Designing a minibinder against an Acinetobacter DUF551 protein

A phenylalanine projecting from a helix was the landmark of this site on the DUF551 domain-containing protein from Acinetobacter. A methionine lay on a neighbouring strand, and charged side chains lined the margins.

The target sequence, possibly one domain of the protein: MIDLEQERKDFEEQWKVLGGHLLYVEWTTDHMYSLSATANALSKSDRISLFNAINTAWGLWVVQANQKKSVIDSLKAQLGQLDKVWISVDFMLPNEGEKVLIMIGDEQTVAEKCNVFGFIDVIDREALRTDLITYWMPLPKSPVKEGD

The 70-residue starting binder: MKGFFPIFNAIALAYLLNIELTEEEEDLEFYIALMLADDNMTEEEEKEVYEKSRKLYKRILEIDEERAKQ

In silico complex, binder last:
């Protein structure tokens, strides 16, 4: 949920920049605008125009703020999935010393990247046939505490 | 005669957001415009009309927010 009090502050700043004023309106507990008692000095036409103008403008501001938050949240979720994608060795390689899951032939195994030898099997520490390795991905995070 | 103010009201906002209003709600904005043009409306009646219009704006924004979460 967006912070409507912060959005109000930002909206009112822009409203004033565009030549609007807040003398005749007041903020409501449901986060909209009502006419204040001072608005009785305005003609009926001016009161209607102001009420509609500020609430429509505020409404569009809120819609855009919600849309931006939705996009940001979606991008964050996508970034959280990137470490679960197989990467072609022809596209990029892991860093020196990085332990990764590789696809070698039809099998998956854990290997360590070595710039000199390509990939080394982490169990027996033997160099693997690099010509059989097609994909790699970061290892899944441990099911224990973060930081392990 | 009708043109300028109805473009910037709650009905216009709902239309821009592709939100379906009930028939009663659509009539409310048209009725509000007609009532506010009536010189015999009391101050209390005007206040009630503005309150109903504000609540309609709020309802429209609540619908938009729920759609944005999906």
């Amino acid at each position: 949920m967006i912070d409507l009090e912060q959005e109000r502050k930002d909206f009112e700043e822009q409203w004033k920049v565009l030549g609007g004023h807040l003398l005749y309106v007041e903020w409501t507990t449901d986060h909209m605008y009502s006419l204040s008692a001072t608005a009785n000095a305005l003609s009926k036409s001016d009161r209607i125009s102001l009420f509609n103008a500020i609430n429509t403008a505020w409404g569009l501001w809120v819609v855009q703020a919600n849309q931006k938050k939705s996009v940001i949240d979606s991008l964050k979720a996508q970034l959280g999935q990137l470490d679960k994608v197989w990467i072609s060795v022809d596209f990029m390689l892991p860093n020196e010393g990085e332990k990764v899951l590789i696809m070698i032939g039809d099998e998956q195994t854990v290997a360590e990247k070595c710039n000199v030898f390509g990939f080394i099997d982490v169990i027996d520490r033997e160099a693997l046939r690099t010509d059989l390795i097609t994909y790699w991905m970061p290892l899944p995070k441990s099911p224990v505490k973060e930081g392990d | 005669m009708k043109g300028f103010f109805p473009i910037f009201n709650a009905i216009a906002l709902a239309y821009l957001l592709n939100i379906e209003l009930t028939e009663e709600e659509e009539d409310l904005e048209f009725y509000i415009a007609l009532m506010l043009a009536d010189d015999n409306m009391t101050e209390e009646e005007e206040k009630e009309v503005y309150e109903k219009s504000r609540k309609l704006y709020k309802r429209i924004l609540e619908i938009d927010e729920e759609r944005a979460k999906q």

Every structure and every effect on binding described here came from computation, not from experiment.

At the start, the binder's third helix ran across the target's Phe51 and Met32, its first helix met the target's Leu60 and Val63, and its second touched the target's Ile48. Each variant was made from the best design so far and compared with it.

1. Asp64Gln was predicted to bind more weakly. Both side chains rested against the target's Val63, but the backbone hydrogen bond from binder Ala68 to target Ser70 disappeared. The local packing offered no explanation.

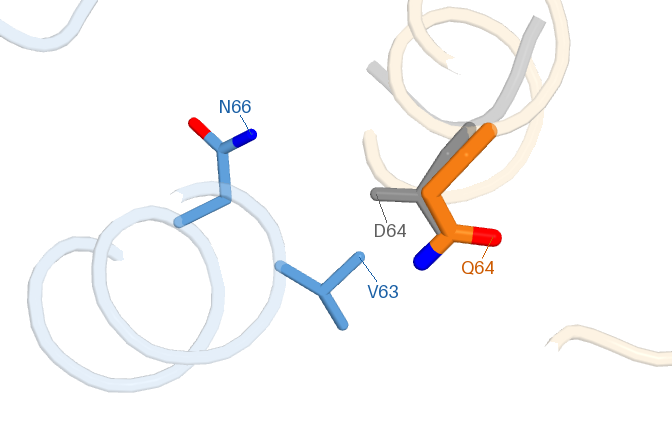
Asp64Gln beside target Val63 and Asn66, with the old side chain gray, the new one orange and target residues blue. Only one of the repeated predictions is pictured each time, with dashes for its possible hydrogen bonds; a bond that most other predictions lack is treated as absent in the text.

2. Ser53Val brought a large predicted loss. The serine had sat against the target's Phe51, and with valine the binder could not be placed reliably. A branched side chain may have been too bulky so close to the ring.

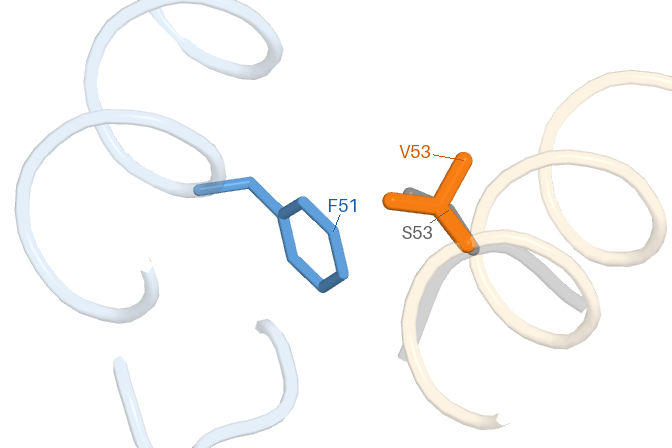
Ser53Val with target Phe51.

3. With Glu51Lys, the modelled interaction got weaker. The glutamate had only grazed the target's Ser34, and the lysine found no lasting partner. Binder Tyr57 came off target Phe51, and binder Ala68 lost its hydrogen bond, suggesting that the charge reversal acted indirectly.

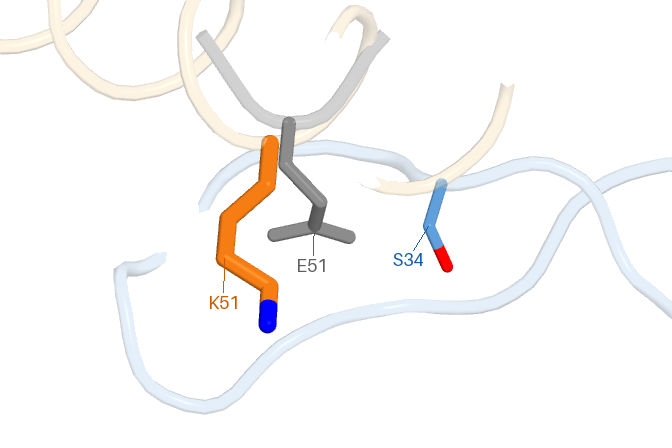
Glu51Lys near target Ser34.

4. Tyr50Met left predicted binding about the same. Methionine kept the packing against the target's Ile48 and Phe51, while giving up contact with its Leu35 and a hydrogen bond to the Ile48 backbone. Hydrophobic cover apparently mattered more here than the hydroxyl.

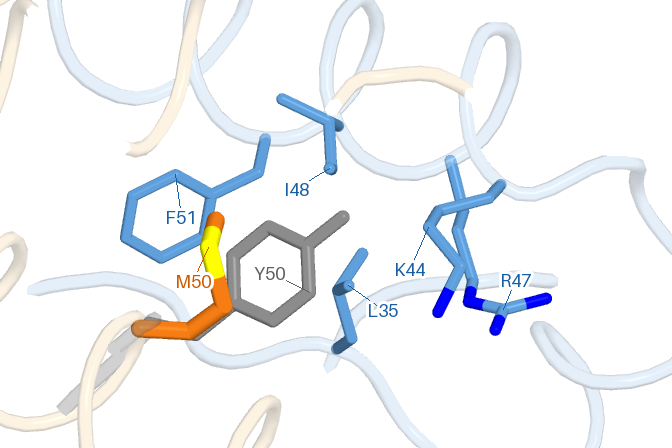
Tyr50Met among target Leu35, Lys44, Arg47, Ile48 and Phe51.

5. Tyr57Phe was predicted to bind more tightly and became the best design so far. The ring still lay against the target's Met32, Asn55 and Thr56, although it left Phe51 and could no longer hydrogen-bond to Thr56 or the Asn52 backbone. Burying a hydroxyl strips it of water, and those bonds may not have repaid the cost.

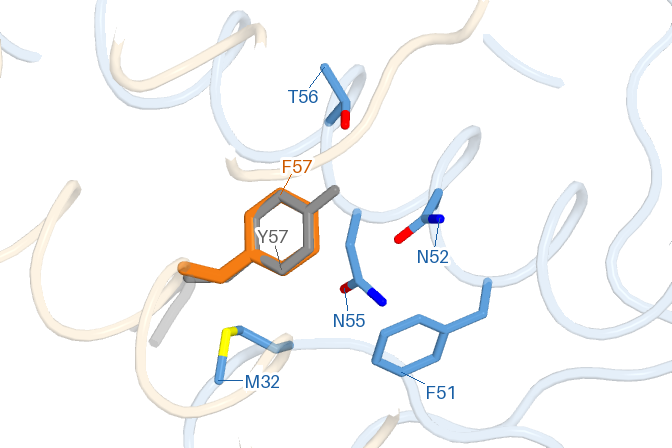
Tyr57Phe among target Met32, Phe51, Asn52, Asn55 and Thr56.

6. Ile32Phe/Ala68Leu made no appreciable difference to the modelled interaction and was set aside. Binder Phe32 settled against the target's Ile48 and Phe51, where isoleucine had made little contact. Leu68 kept alanine's contact with target Asn66 but not its bond to Ser70, and binder Glu46 lost its salt bridge to target Arg47. Added packing and lost polar contacts may have cancelled.

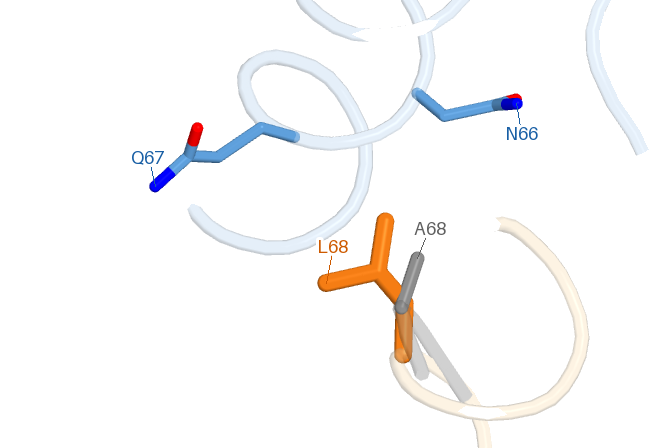
Ala68Leu beside target Asn66 and Gln67.

7. Leu56Ile/Ala68Leu was about as good a predicted binder as the best design so far, and was not kept. Neither side chain at binder position 56 engaged the target consistently. Leu68 again met target Asn66 without the Ser70 bond. Binder Leu36 gained packing around target Lys44, while binder Glu46 lost its salt bridge to that lysine.

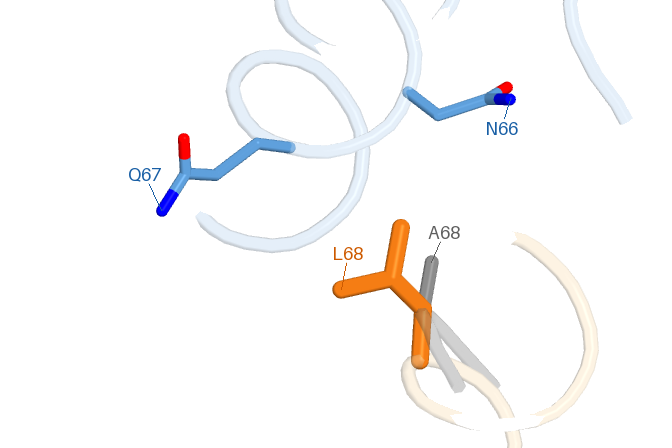
Ala68Leu with target Asn66 and Gln67.

8. Ile32Phe alone was a much poorer predicted binder. The isoleucine had brushed the target's Ile48 and Asn52, and its replacement left no trustworthy model of the complex. Since the ring had been accommodated in variant 6, its effect seemed to depend on the surrounding sequence.

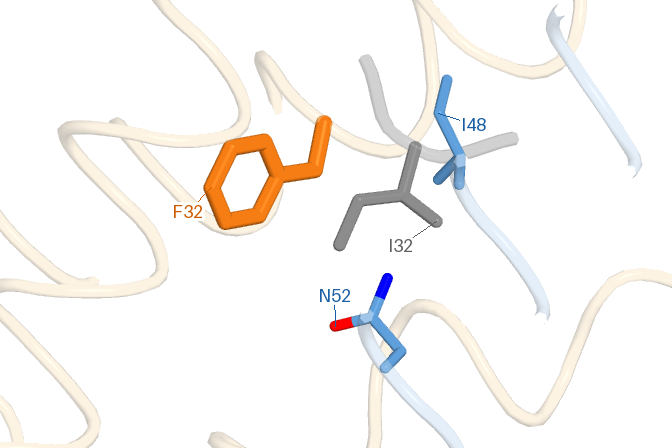
Ile32Phe near target Ile48 and Asn52.

9. Arg54Gln/Glu65Asn gave a predicted loss. The arginine had formed a salt bridge with the target's Asp30, hydrogen-bonded to its Thr28, Ser34 and Tyr33 backbone, and leaned on its Met32. Glutamine merely packed against target Phe51, while Asn65 met target Met1. The dismantled arginine network was the likelier cause, though neither substitution was tested alone.

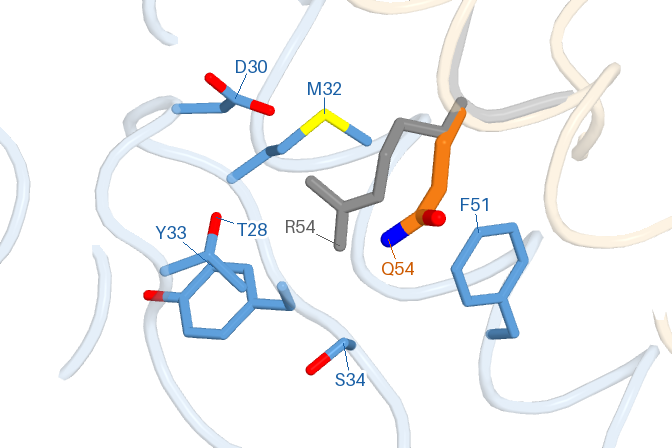
Arg54Gln among target Thr28, Asp30, Met32, Tyr33, Ser34 and Phe51.

10. Glu29Leu was predicted to bind far more weakly. The glutamate had no regular partner on the target, yet the leucine variant found no dependable binding position. The contacts did not account for this result.

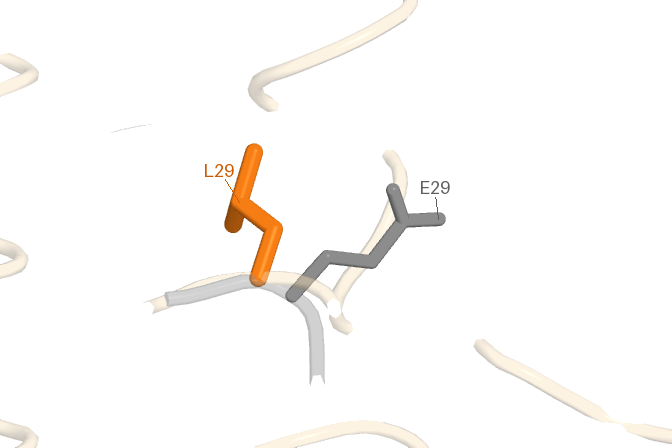
Glu29Leu, with no target residue close enough to draw.

11. The modelled interaction weakened with Arg54Leu/Glu65Lys. Leucine retained the contact with target Met32 but none of arginine's polar bonds, and Lys65 only skimmed target Asn66. As in variant 9, binder Lys58 picked up a salt bridge to target Asp30, which apparently did not make up for the changes.

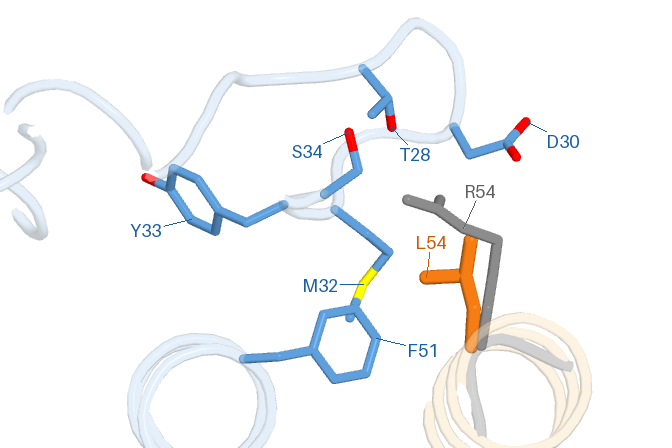
Arg54Leu among target Thr28, Asp30, Met32, Tyr33, Ser34 and Phe51.

12. Asp38Tyr was a poorer predicted binder. The loop aspartate had hovered by the target's Ser43, Lys44 and Ser45, whereas tyrosine made no sustained contact. Binder Glu46 also lost its salt bridge to target Lys44. An acidic side chain probably suited the neighbourhood of that lysine better.

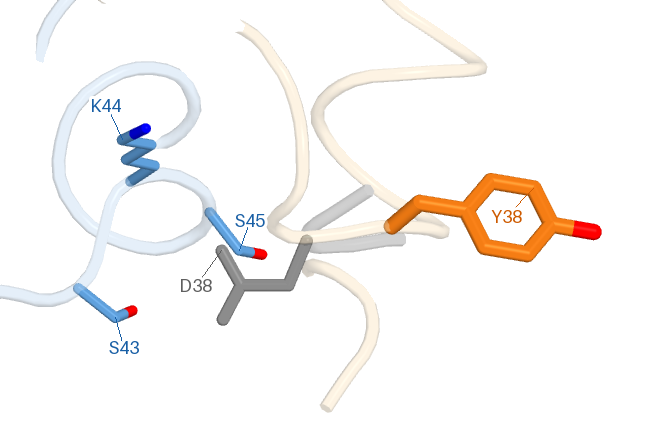
Asp38Tyr near target Ser43, Lys44 and Ser45.

13. Ile7Gly/Ala68Leu produced a predicted gain and was carried forward with Phe57. Binder position 7 stayed clear of the target, and Leu68 packed against target Asn66 as before. However, binder Phe4 now reached target Ala53, and binder Phe8 reached target Ala53 and Ala57. Glycine's flexibility may have let the loop settle there, although its contribution was not separated from the leucine's.

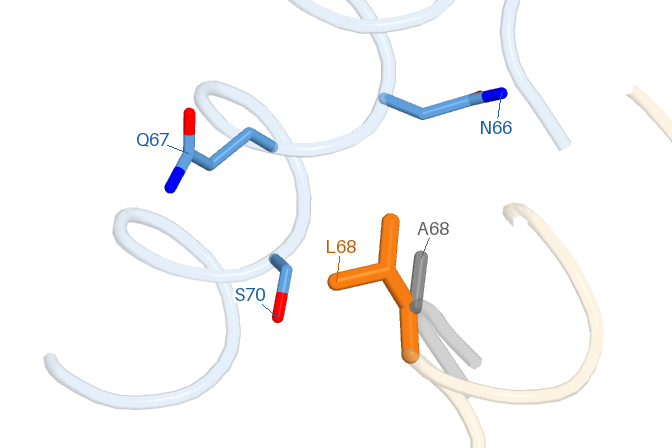
Ala68Leu with target Asn66, Gln67 and Ser70.

14. Leu16Ile/Leu61Val led to a large predicted loss. Binder Leu61 had covered the target's Gly59 and Val62, but the shorter valine scarcely reached Val62. Ile16 lost leucine's faint contact with target Leu60. Both new residues branch close to the backbone and favor helices less than leucine, so either could have contributed.

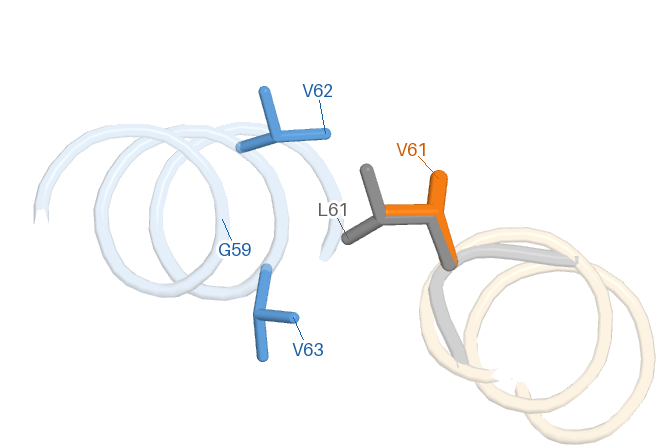
Leu61Val beside target Gly59, Val62 and Val63.

15. Met1Leu/Phe57Tyr was predicted to bind much more weakly. Binder position 1 had no settled contact in either form. Tyr57 turned up against the target's Leu79 and Leu82, far along the chain from phenylalanine's partners, and binder Phe8 left target Ala53 and Ala57. The binder appeared to have moved off its site.

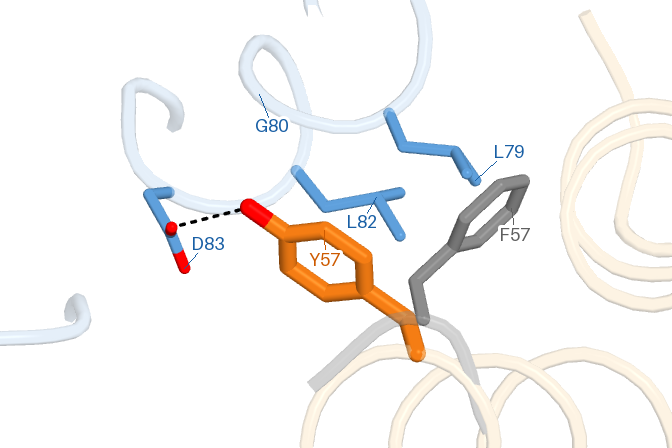
Phe57Tyr with target Leu79, Gly80, Leu82 and Asp83, the old binder laid onto the new pose.

16. With Phe57Tyr/Leu68Ala, the modelled interaction got far weaker. Tyrosine recovered its hydrogen bonds to the target's Thr56 and Asn52 backbone, but alanine left target Asn66, and binder Phe4 and Phe8 came away from target Ala53. Gly7, the only remaining change from the start, was thus not enough to hold that loop packing.

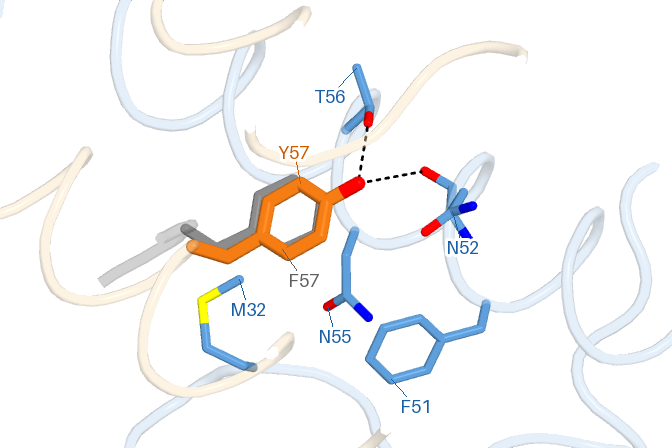
Phe57Tyr among target Met32, Phe51, Asn52, Asn55 and Thr56.

17. Phe57Met caused a large predicted loss. Methionine kept contact with the target's Met32 but not with its Asn55 or Thr56. The binder shifted, and its Phe4 and Phe8 again left target Ala53. This spot seemed to need the shape of a ring as well as a nonpolar surface.

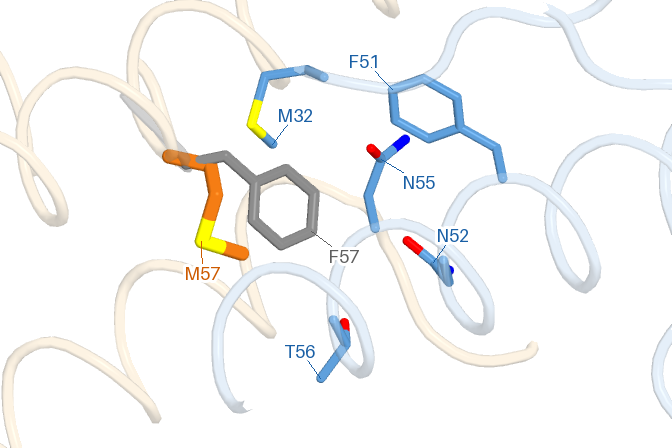
Phe57Met among target Met32, Phe51, Asn52, Asn55 and Thr56.

18. Ile11Asp/Ile32Phe was a better predicted binder and was kept. Binder position 11 made no persistent target contact, while Phe32 packed against the target's Ile48 and Phe51, and binder Leu36 gained packing against target Lys44 and Ser45. Aspartate may have suited an exposed position better than isoleucine. Given variants 6 and 8, the gain could not be assigned to the ring alone.

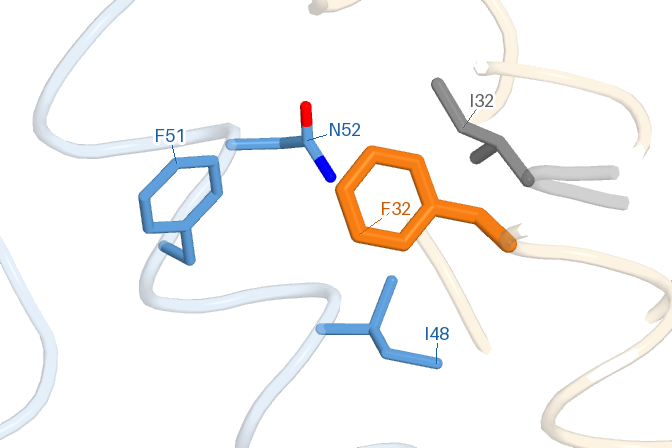
Ile32Phe with target Ile48, Phe51 and Asn52.

Variant 18 was the best overall, carrying Ile7Gly/Ile11Asp/Ile32Phe/Tyr57Phe/Ala68Leu. It was predicted to bind far more tightly than the starting design, and its interface was modelled with confidence.

The final sequence: MKGFFPGFNADALAYLLNIELTEEEEDLEFYFALMLADDNMTEEEEKEVYEKSRKLFKRILEIDEERLKQ

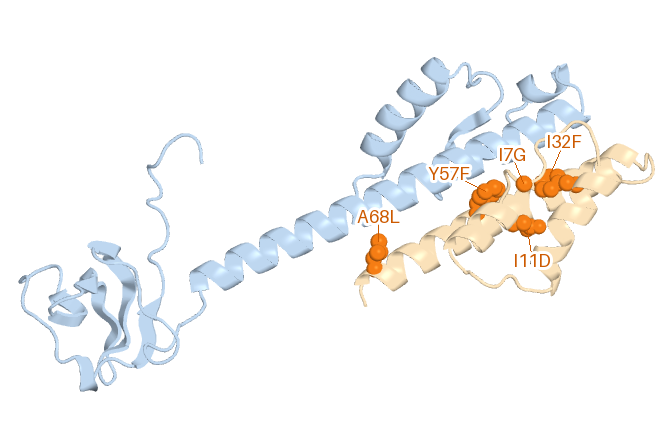
The final complex, with the target pale blue, the binder pale orange and side chains that differ from the start as orange spheres.

The predictions favored a binder that covered the target's Ile48 and Phe51 with hydrophobic side chains: tyrosine or methionine at position 50, a small serine beside it at 53 and, in a suitable background, phenylalanine at 32. Against the target's Met32, Asn55 and Thr56, they preferred phenylalanine at binder position 57 to tyrosine or methionine. On evidence from paired substitutions, they also favored Arg54 facing target Asp30, Leu61 over target Gly59 and Val62, and a flexible loop that, with Phe57 and Leu68 present, laid Phe8 on target Ala53 and Ala57.

At the margins, the predictions favored keeping the binder's acidic Glu29, Asp38, Glu51 and Asp64, even where direct contact was slight or absent. They argued against valine at 53, against stripping the charge from 54, and against adding a hydroxyl at 57 for the sake of its hydrogen bonds.